# An antibody Fv against redox-active disulfide protein 2

A methionine sits in a loop of bacterial redox-active disulfide protein 2, next to an arginine and near a helix bearing a phenylalanine and a lysine. This patch is the target of an antibody Fv. All structures and binding effects described here are computed, not measured.

Target sequence: MEIKILGSGCKNCVNLAANAKEALDNLGVNGEIIKVTDFKEIASYGVMRTPGLVVDGKVVSSGKVLTAKEIAEIIKK

Starting design: VH: EVQLQQSGTVLARPGTSVKMSCKASGYTFTSYFIHWVKQRPGQGLEWIGSIVPLNGLTNYKQKFKGKAKLTAVTSASTAYMEVNSLTNEDSAVYYCTRSRFNGPFDYWGQGTLVTVSA VL: DIQMTQTTSSLSASLGDRVTIGCRASQDIDDELNWYQQKPDGAVRLLIYYADKLQSGVPSRFSGSGSGTHFSLTISNLEQEDIGTYFCHQTYDTTRTFGSGTKLEIK

The predicted pose of the binder on its target:
Amino acid sequence: MEIKILGSGCKNCVNLAANAKEALDNLGVNGEIIKVTDFKEIASYGVMRTPGLVVDGKVVSSGKVLTAKEIAEIIKK
Amino acid sequence: EVQLQQSGTVLARPGTSVKMSCKASGYTFTSYFIHWVKQRPGQGLEWIGSIVPLNGLTNYKQKFKGKAKLTAVTSASTAYMEVNSLTNEDSAVYYCTRSRFNGPFDYWGQGTLVTVSA
Amino acid sequence: DIQMTQTTSSLSASLGDRVTIGCRASQDIDDELNWYQQKPDGAVRLLIYYADKLQSGVPSRFSGSGSGTHFSLTISNLEQEDIGTYFCHQTYDTTRTFGSGTKLEIK
């Protein structure tokens, strides 16, 4: 599975990425975490607040730092 | 210099629509979001909604969904807002402004006064 | 919606005074708080962003402080051109709520 973190490397973007990695590790799921920092690429998802979380091409949150548990619940579906 | 130049004063009848413009200059139009803000006479500032000029995607405050329509024409560096089914409650000054993501509204247009009267 | 409260709706001060305008958020918004000045003619400009960062071109007599739920804007050495209404503004969530404003008059 593919997880994208939308944002320019701010503290919250780093925290969200770490939580996503923890979620994958806790579930035992193989996945790639990709950081997207380009303004035009981020905006193309329709995200106006960072960090954004994209799971397999679908935007699942923006402007929030989801916990590893919240991310794991999204991934389990 | 960054400028957001808004269209002129509108006198309108109830039940009609108005479309106002916000022309950007001095920066790359597609590198910022455009926001619209309402201010009724003697009142505070109220965010209406935002547009991504790059691709036309919008986000609205709930009370303005279906009431306001935001568009942008990137070749003209211009954002538009249309307010429909005008009532006295729509009489206000409307500002356009810009931001990146979680950033502030750093530059503002001069405002467009809309007066709705029978 | 995050409510932004400015309990002082108007204040009057003399030239050269130091004035402080408060703003309170209904929840923790970290430092995602901005301050704007609206001149009597309606012109709006950004003064302070991220609670305490001064916007380019704004005089250094303007300063901001606070985090979490309590914020203030301070204007030192008040000048005639500072007449206007000052709004706080949160960008912590999508509703981007403004405070009700504090009108500053020079007596």

Binder residues are marked HC (heavy chain) or LC (light chain) and numbered sequentially along each chain. At the start, HC Phe33 and HC Phe101 both touch target Phe39 and Met48, while HC Asn102 and LC Tyr92 meet target Arg49. Each variant is compared with the working design, the best one so far.

## The helix and loop around target Met48

Is the HC Leu54Trp variant a stronger binder? No, it is predicted to bind about as well. Leucine in this CDR-H2 position rests against target Lys40. Tryptophan keeps that contact and reaches target Ser44, while HC Thr30 gains a hydrogen bond to Lys40. The additions bring no clear benefit, so leucine stays.

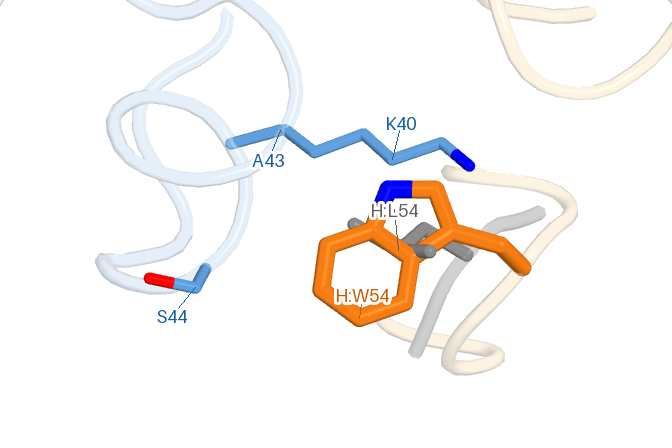
HC Leu54Trp with target Lys40, Ala43 and Ser44, showing the old side chain in gray, the new one in orange and target residues in blue. Dashes in these pictures mark polar contacts in a single prediction; the text goes by what most predictions agree on, which may be fewer bonds.

Would ordering LC Thr91Leu give a better binder than the working design? No, the prediction is an equivalent binder. Threonine in CDR-L3 only grazes target Arg49. With leucine, the backbone hydrogen-bonds to that arginine, and HC Phe101 extends to target Ala43, Val47 and Arg49. A longer contact list need not mean a better design, and threonine stays.

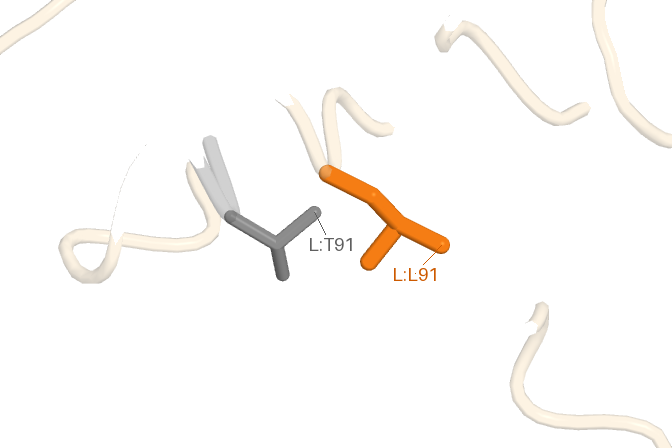
LC Thr91Leu, with no target residue near enough to be drawn.

Would HC Ile51Val disrupt binding to the target? No, modelled binding looks undisturbed. This CDR-H2 isoleucine makes no lasting contact, and valine merely brushes target Met48. Trimming one carbon at the margin seems to matter little, and the change is not kept.

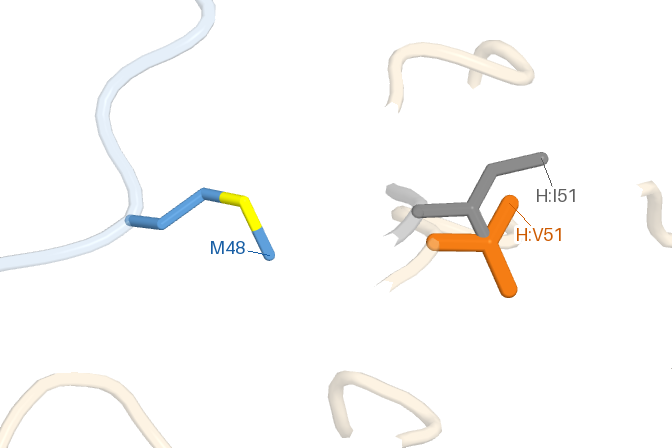
HC Ile51Val beside target Met48.

Suppose HC Phe33Leu were introduced. What would happen to binding? It is predicted to improve. Leucine in CDR-H1 touches target Phe39 and Met48, as the ring did. Elsewhere, HC Leu57 meets Met48, HC Phe101 meets target Arg49, and LC Glu32 hydrogen-bonds to target Asn12. A smaller hydrophobic side chain may let the surrounding loops settle more closely. The change enters the working design.

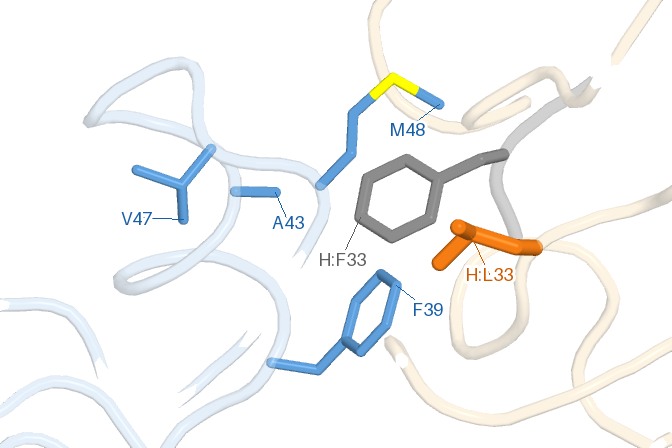
HC Phe33Leu with target Phe39, Ala43, Val47 and Met48.

With HC Leu33 in place, does HC Ile51Val disrupt association with the target? No, predicted association is unaffected. This time isoleucine grazes target Met48 and valine does not. The faint contact comes and goes without apparent consequence, and isoleucine stays.

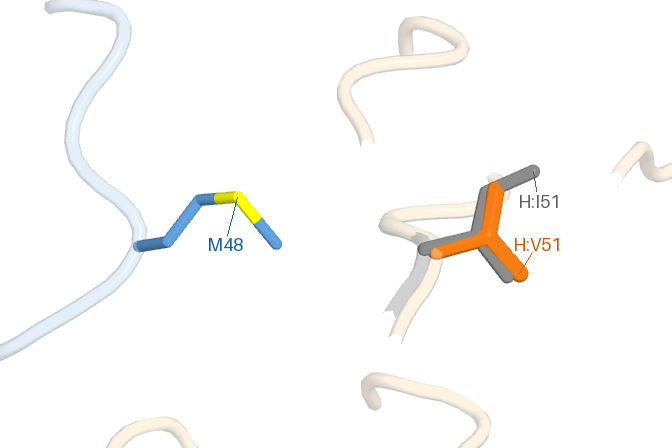
HC Ile51Val in the HC Leu33 background, beside target Met48.

## CDR-L3 and CDR-H3 at the target loop

Does LC Arg96Phe reduce binding to the target? No, computed binding holds about level. The CDR-L3 arginine puts a positive charge near target Arg49, while phenylalanine is neutral and stays clear of the target. HC Asn102 gains contact with target Thr50, but it and HC Phe101 lose Arg49, and HC Asn59 loses target Met48. These losses may offset any relief from repulsion. The change is not kept.

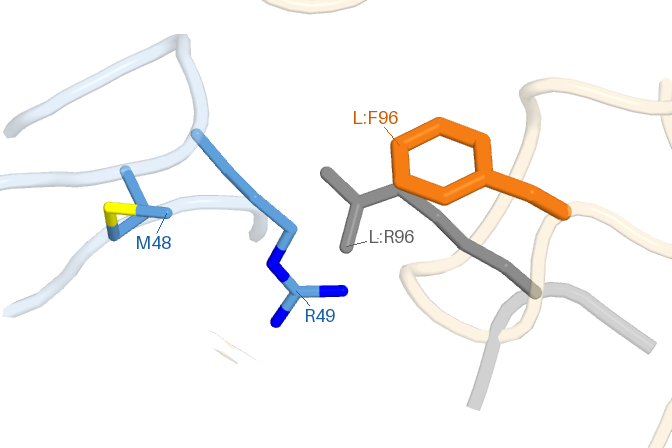
LC Arg96Phe near target Met48 and Arg49.

Is the HC Phe101Leu variant a stronger binder? No, it is predicted to be far weaker. The CDR-H3 ring lies against target Phe39, Ile42, Met48, Arg49 and Thr50. Leucine retains all but Arg49, and HC Asn102 picks up Thr50. So small a shift in contacts hardly explains the drop; a broad, flat ring probably fills this hydrophobic hollow better than a branched chain. Phenylalanine stays.

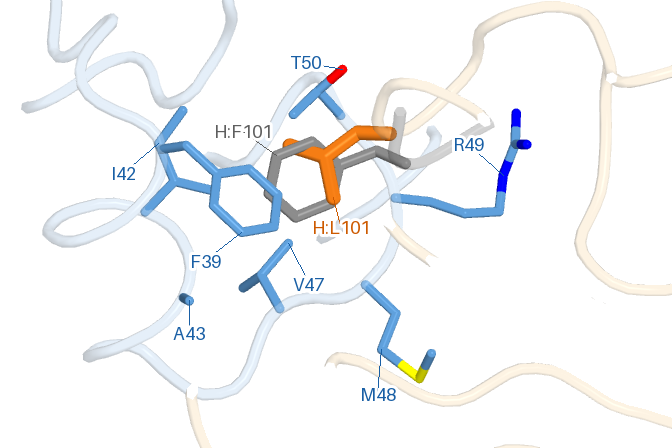
HC Phe101Leu among target Phe39, Ile42, Ala43, Val47, Met48, Arg49 and Thr50.

Would ordering LC Asp93Asn give a better binder? No, an equivalent one is expected. Both residues hydrogen-bond to target Arg49 through their backbone, so the negative charge on this CDR-L3 side chain appears dispensable. Aspartate stays.

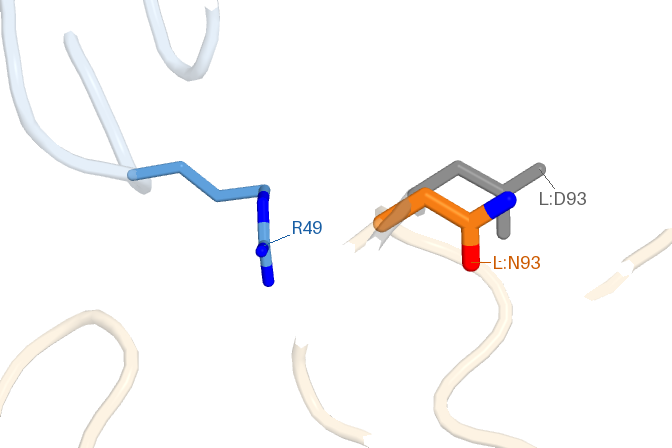
LC Asp93Asn beside target Arg49.

Would LC Thr94Trp disrupt binding? No, binding looks undisturbed in the model. Threonine rests against target Arg49, whereas the much larger tryptophan only skims it, and HC Asn102 gains target Thr50. The ring seems to find no useful surface from this part of CDR-L3, and threonine stays.

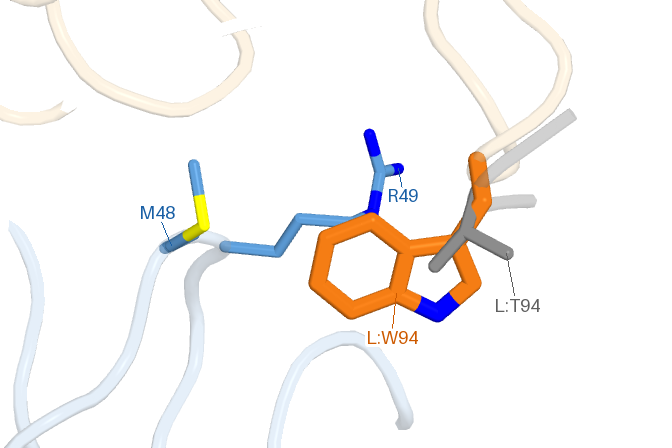
LC Thr94Trp with target Met48 and Arg49.

## CDR-H2 and CDR-L3 on either side of the site

Suppose HC Leu57Phe were introduced. What would happen to binding? The model suggests it would weaken. Leucine in CDR-H2 covers target Gly46 and Met48, while phenylalanine touches only Gly46. The rigid ring probably cannot turn to meet the methionine as leucine does. Leucine stays.

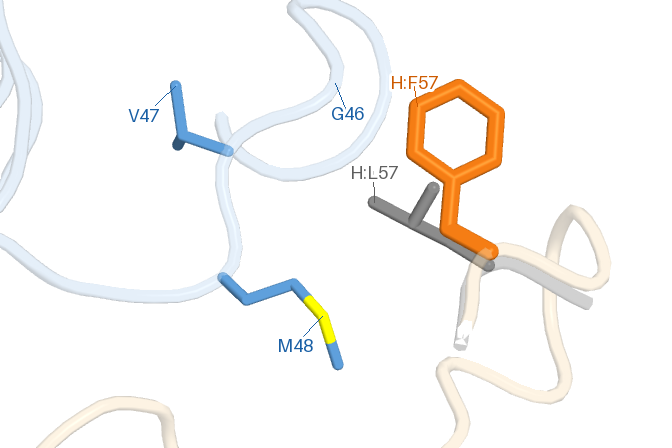
HC Leu57Phe with target Gly46, Val47 and Met48.

Does HC Leu54Trp disrupt association now that the working design has HC Leu33? No, association is predicted to be promoted. Tryptophan replaces leucine against target Lys40, and HC Thr30 again gains a hydrogen bond to that lysine. An indole offers a broad face for a lysine's long side chain. Much the same contacts gave no gain earlier, so they do not explain the difference, though the new background may. The change is carried forward.

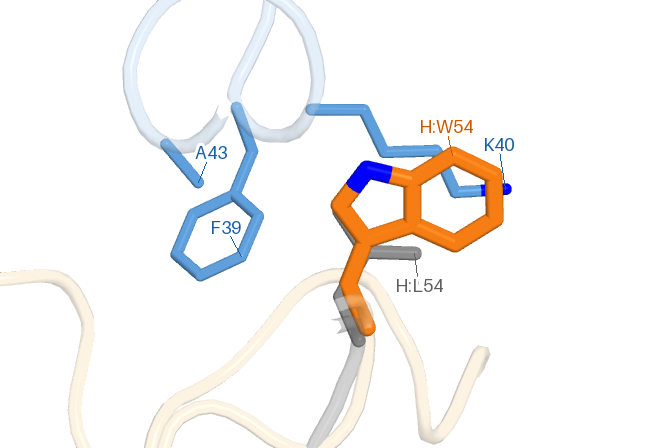
HC Leu54Trp in the HC Leu33 background, with target Phe39, Lys40 and Ala43.

Does LC Arg96Gln reduce binding? No, it increases predicted binding. Glutamine makes no lasting target contact, but it removes the positive charge near target Arg49. HC Phe101 also trades its contact with Arg49 for one with target Ala43. Phenylalanine removed the same charge without a gain, in an earlier background, so the benefit may require both losing the repulsion and fitting well with neighbouring residues. Glutamine joins the working design.

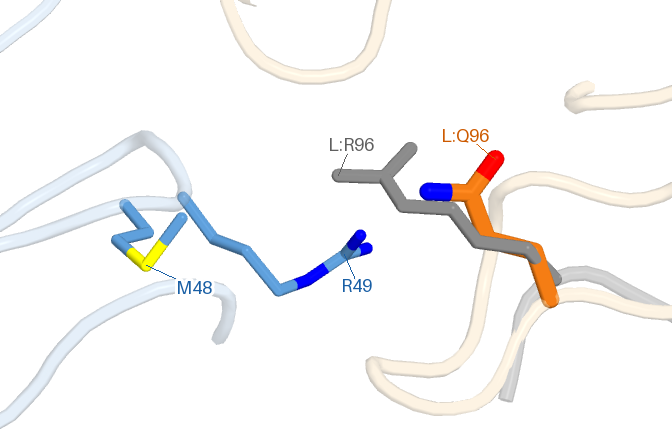
LC Arg96Gln near target Met48 and Arg49.

## The loops around target Phe39 and Arg49

Is the HC Phe101Ser variant a stronger binder? No, it is predicted to be far weaker. Phenylalanine now touches target Phe39, Ile42, Ala43, Met48 and Thr50. With serine, the model cannot place the binder reliably, so no new contacts can be described. A small polar side chain presumably leaves the hollow empty, which fits the leucine result. The ring stays.

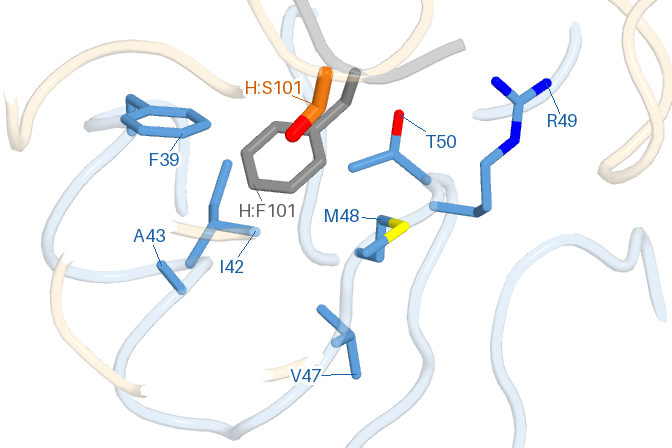
HC Phe101Ser with target Phe39, Ile42, Ala43, Val47, Met48, Arg49 and Thr50.

Would ordering HC Asn102His give a better binder? No, the prediction is a worse one. The CDR-H3 asparagine touches target Arg49 and Thr50 and hydrogen-bonds to the Thr50 backbone. Histidine keeps the Thr50 interactions and hydrogen-bonds to Arg49. However, the bonds from HC Thr30 to target Lys40 and from the LC Asp93 backbone to Arg49 disappear. The bulkier ring may nudge the Fv out of position, and asparagine stays.

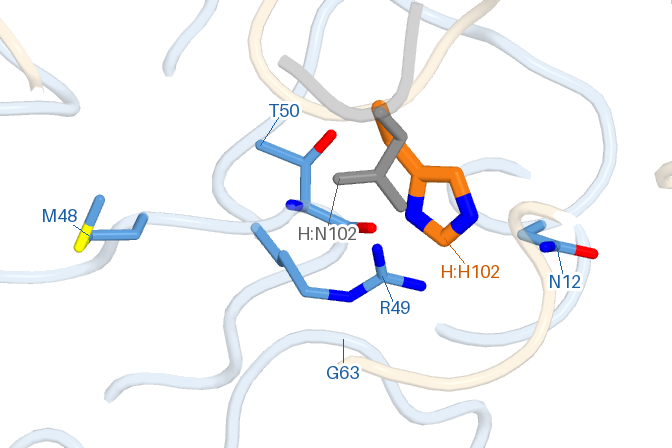
HC Asn102His with target Asn12, Met48, Arg49, Thr50 and Gly63.

Would reversing the earlier change with HC Leu33Phe disrupt binding? Yes, modelled binding is weakened. Leucine now touches only target Phe39. The ring adds target Met48, and CDR-H3 gains contacts with target Val47, Arg49 and Thr50. Yet LC Asp30 and LC Asp31 lose their salt bridges to target Lys11, and LC Glu32 loses its hydrogen bond to target Asn12. Bulk here may tilt the light chain away, so leucine stays.

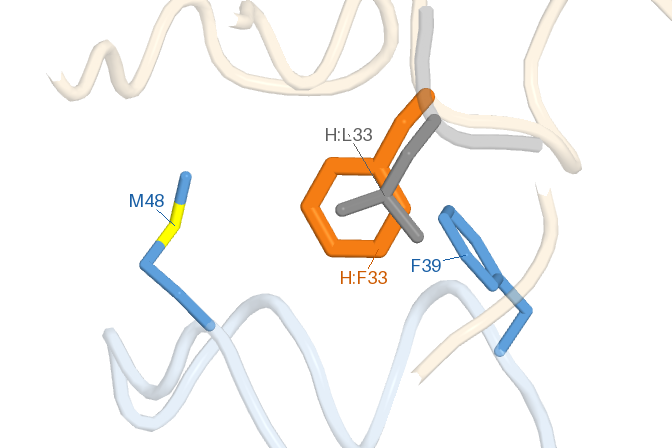
HC Leu33Phe with target Phe39 and Met48.

Suppose HC Val52Tyr were introduced. What would happen to binding? It is expected to weaken sharply. Valine in CDR-H2 nestles against target Phe39 and Met48. Tyrosine keeps Phe39 but exchanges Met48 for target Ala43. HC Asn59 also loses Met48, HC Thr30 loses its bond to target Lys40, and LC Asp31 loses its salt bridge to target Lys11. Such widespread losses suggest the ring is too large for the space. Valine stays.

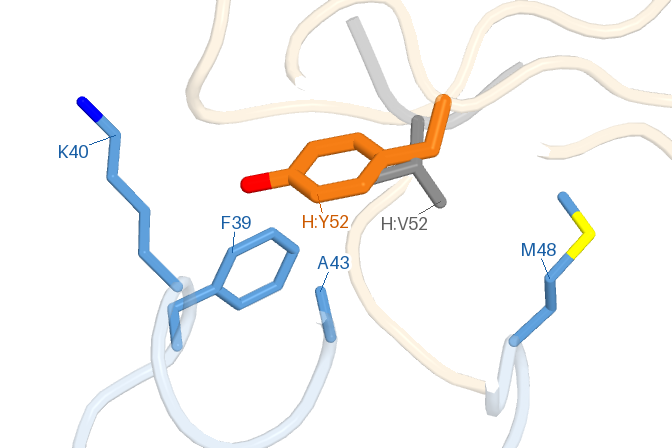
HC Val52Tyr with target Phe39, Lys40, Ala43 and Met48.

Does LC Asp93Tyr disrupt association? No, computed association is essentially unaffected. The backbone hydrogen bond to target Arg49 gives way to a glancing touch. Together with the asparagine variant, this suggests a tolerant position. Aspartate stays.

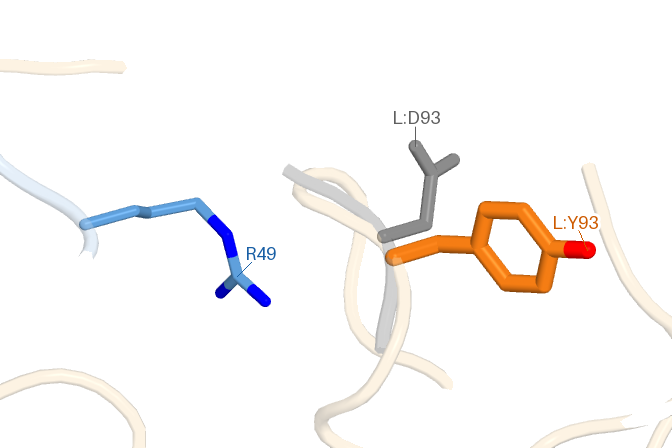
LC Asp93Tyr beside target Arg49.

Does HC Leu33Ile reduce binding? No, predicted binding holds. Both isomers touch target Phe39, suggesting that modest size and hydrophobicity matter more than the branching pattern. Leucine stays.

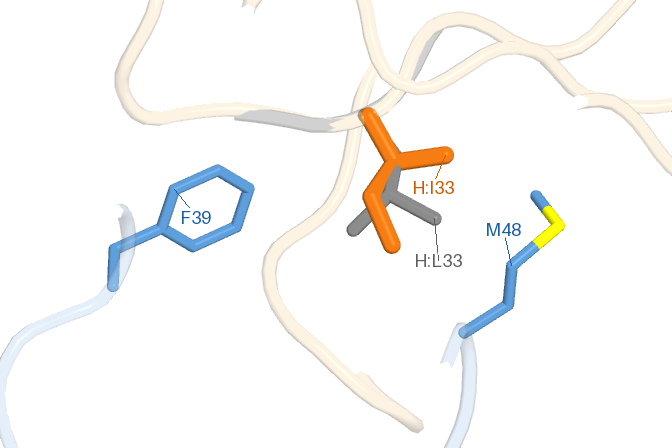
HC Leu33Ile with target Phe39 and Met48.

## The whole interface

The best design combines HC Phe33Leu, HC Leu54Trp and LC Arg96Gln. It is predicted to bind far better than the starting design, and its interface is modelled with confidence.

Final design: VH: EVQLQQSGTVLARPGTSVKMSCKASGYTFTSYLIHWVKQRPGQGLEWIGSIVPWNGLTNYKQKFKGKAKLTAVTSASTAYMEVNSLTNEDSAVYYCTRSRFNGPFDYWGQGTLVTVSA VL: DIQMTQTTSSLSASLGDRVTIGCRASQDIDDELNWYQQKPDGAVRLLIYYADKLQSGVPSRFSGSGSGTHFSLTISNLEQEDIGTYFCHQTYDTTQTFGSGTKLEIK

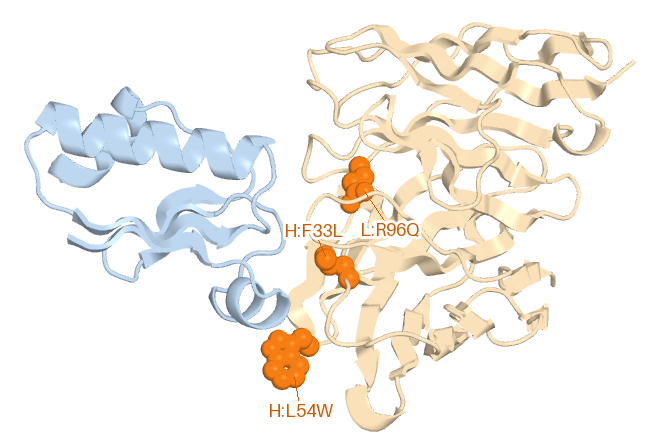
The final complex, with the target in pale blue, the binder in pale orange and side chains that differ from the start as orange spheres.

The predictions favor a hydrophobic centre fitted closely around target Phe39 and Met48. HC position 101 calls for the phenylalanine ring, with leucine and serine both far poorer. Around it, aliphatic side chains do best: leucine or isoleucine at HC 33, valine at HC 52 and leucine at HC 57. The aromatic rings tried at these positions are to be avoided, especially tyrosine at HC 52.

At the rim, the predictions favor tryptophan at HC 54 against target Lys40, at least alongside HC Leu33. They prefer asparagine to histidine at HC 102, by the target Thr50 backbone, and neutral glutamine to arginine at LC 96, near target Arg49. HC 51 and LC 91, 93 and 94 tolerate the changes tried but gain nothing from them. The acidic LC residues 30 to 32, facing target Lys11 and Asn12, are not varied here, but their contacts look worth preserving: avoid added bulk in the centre that costs these polar links at the edge.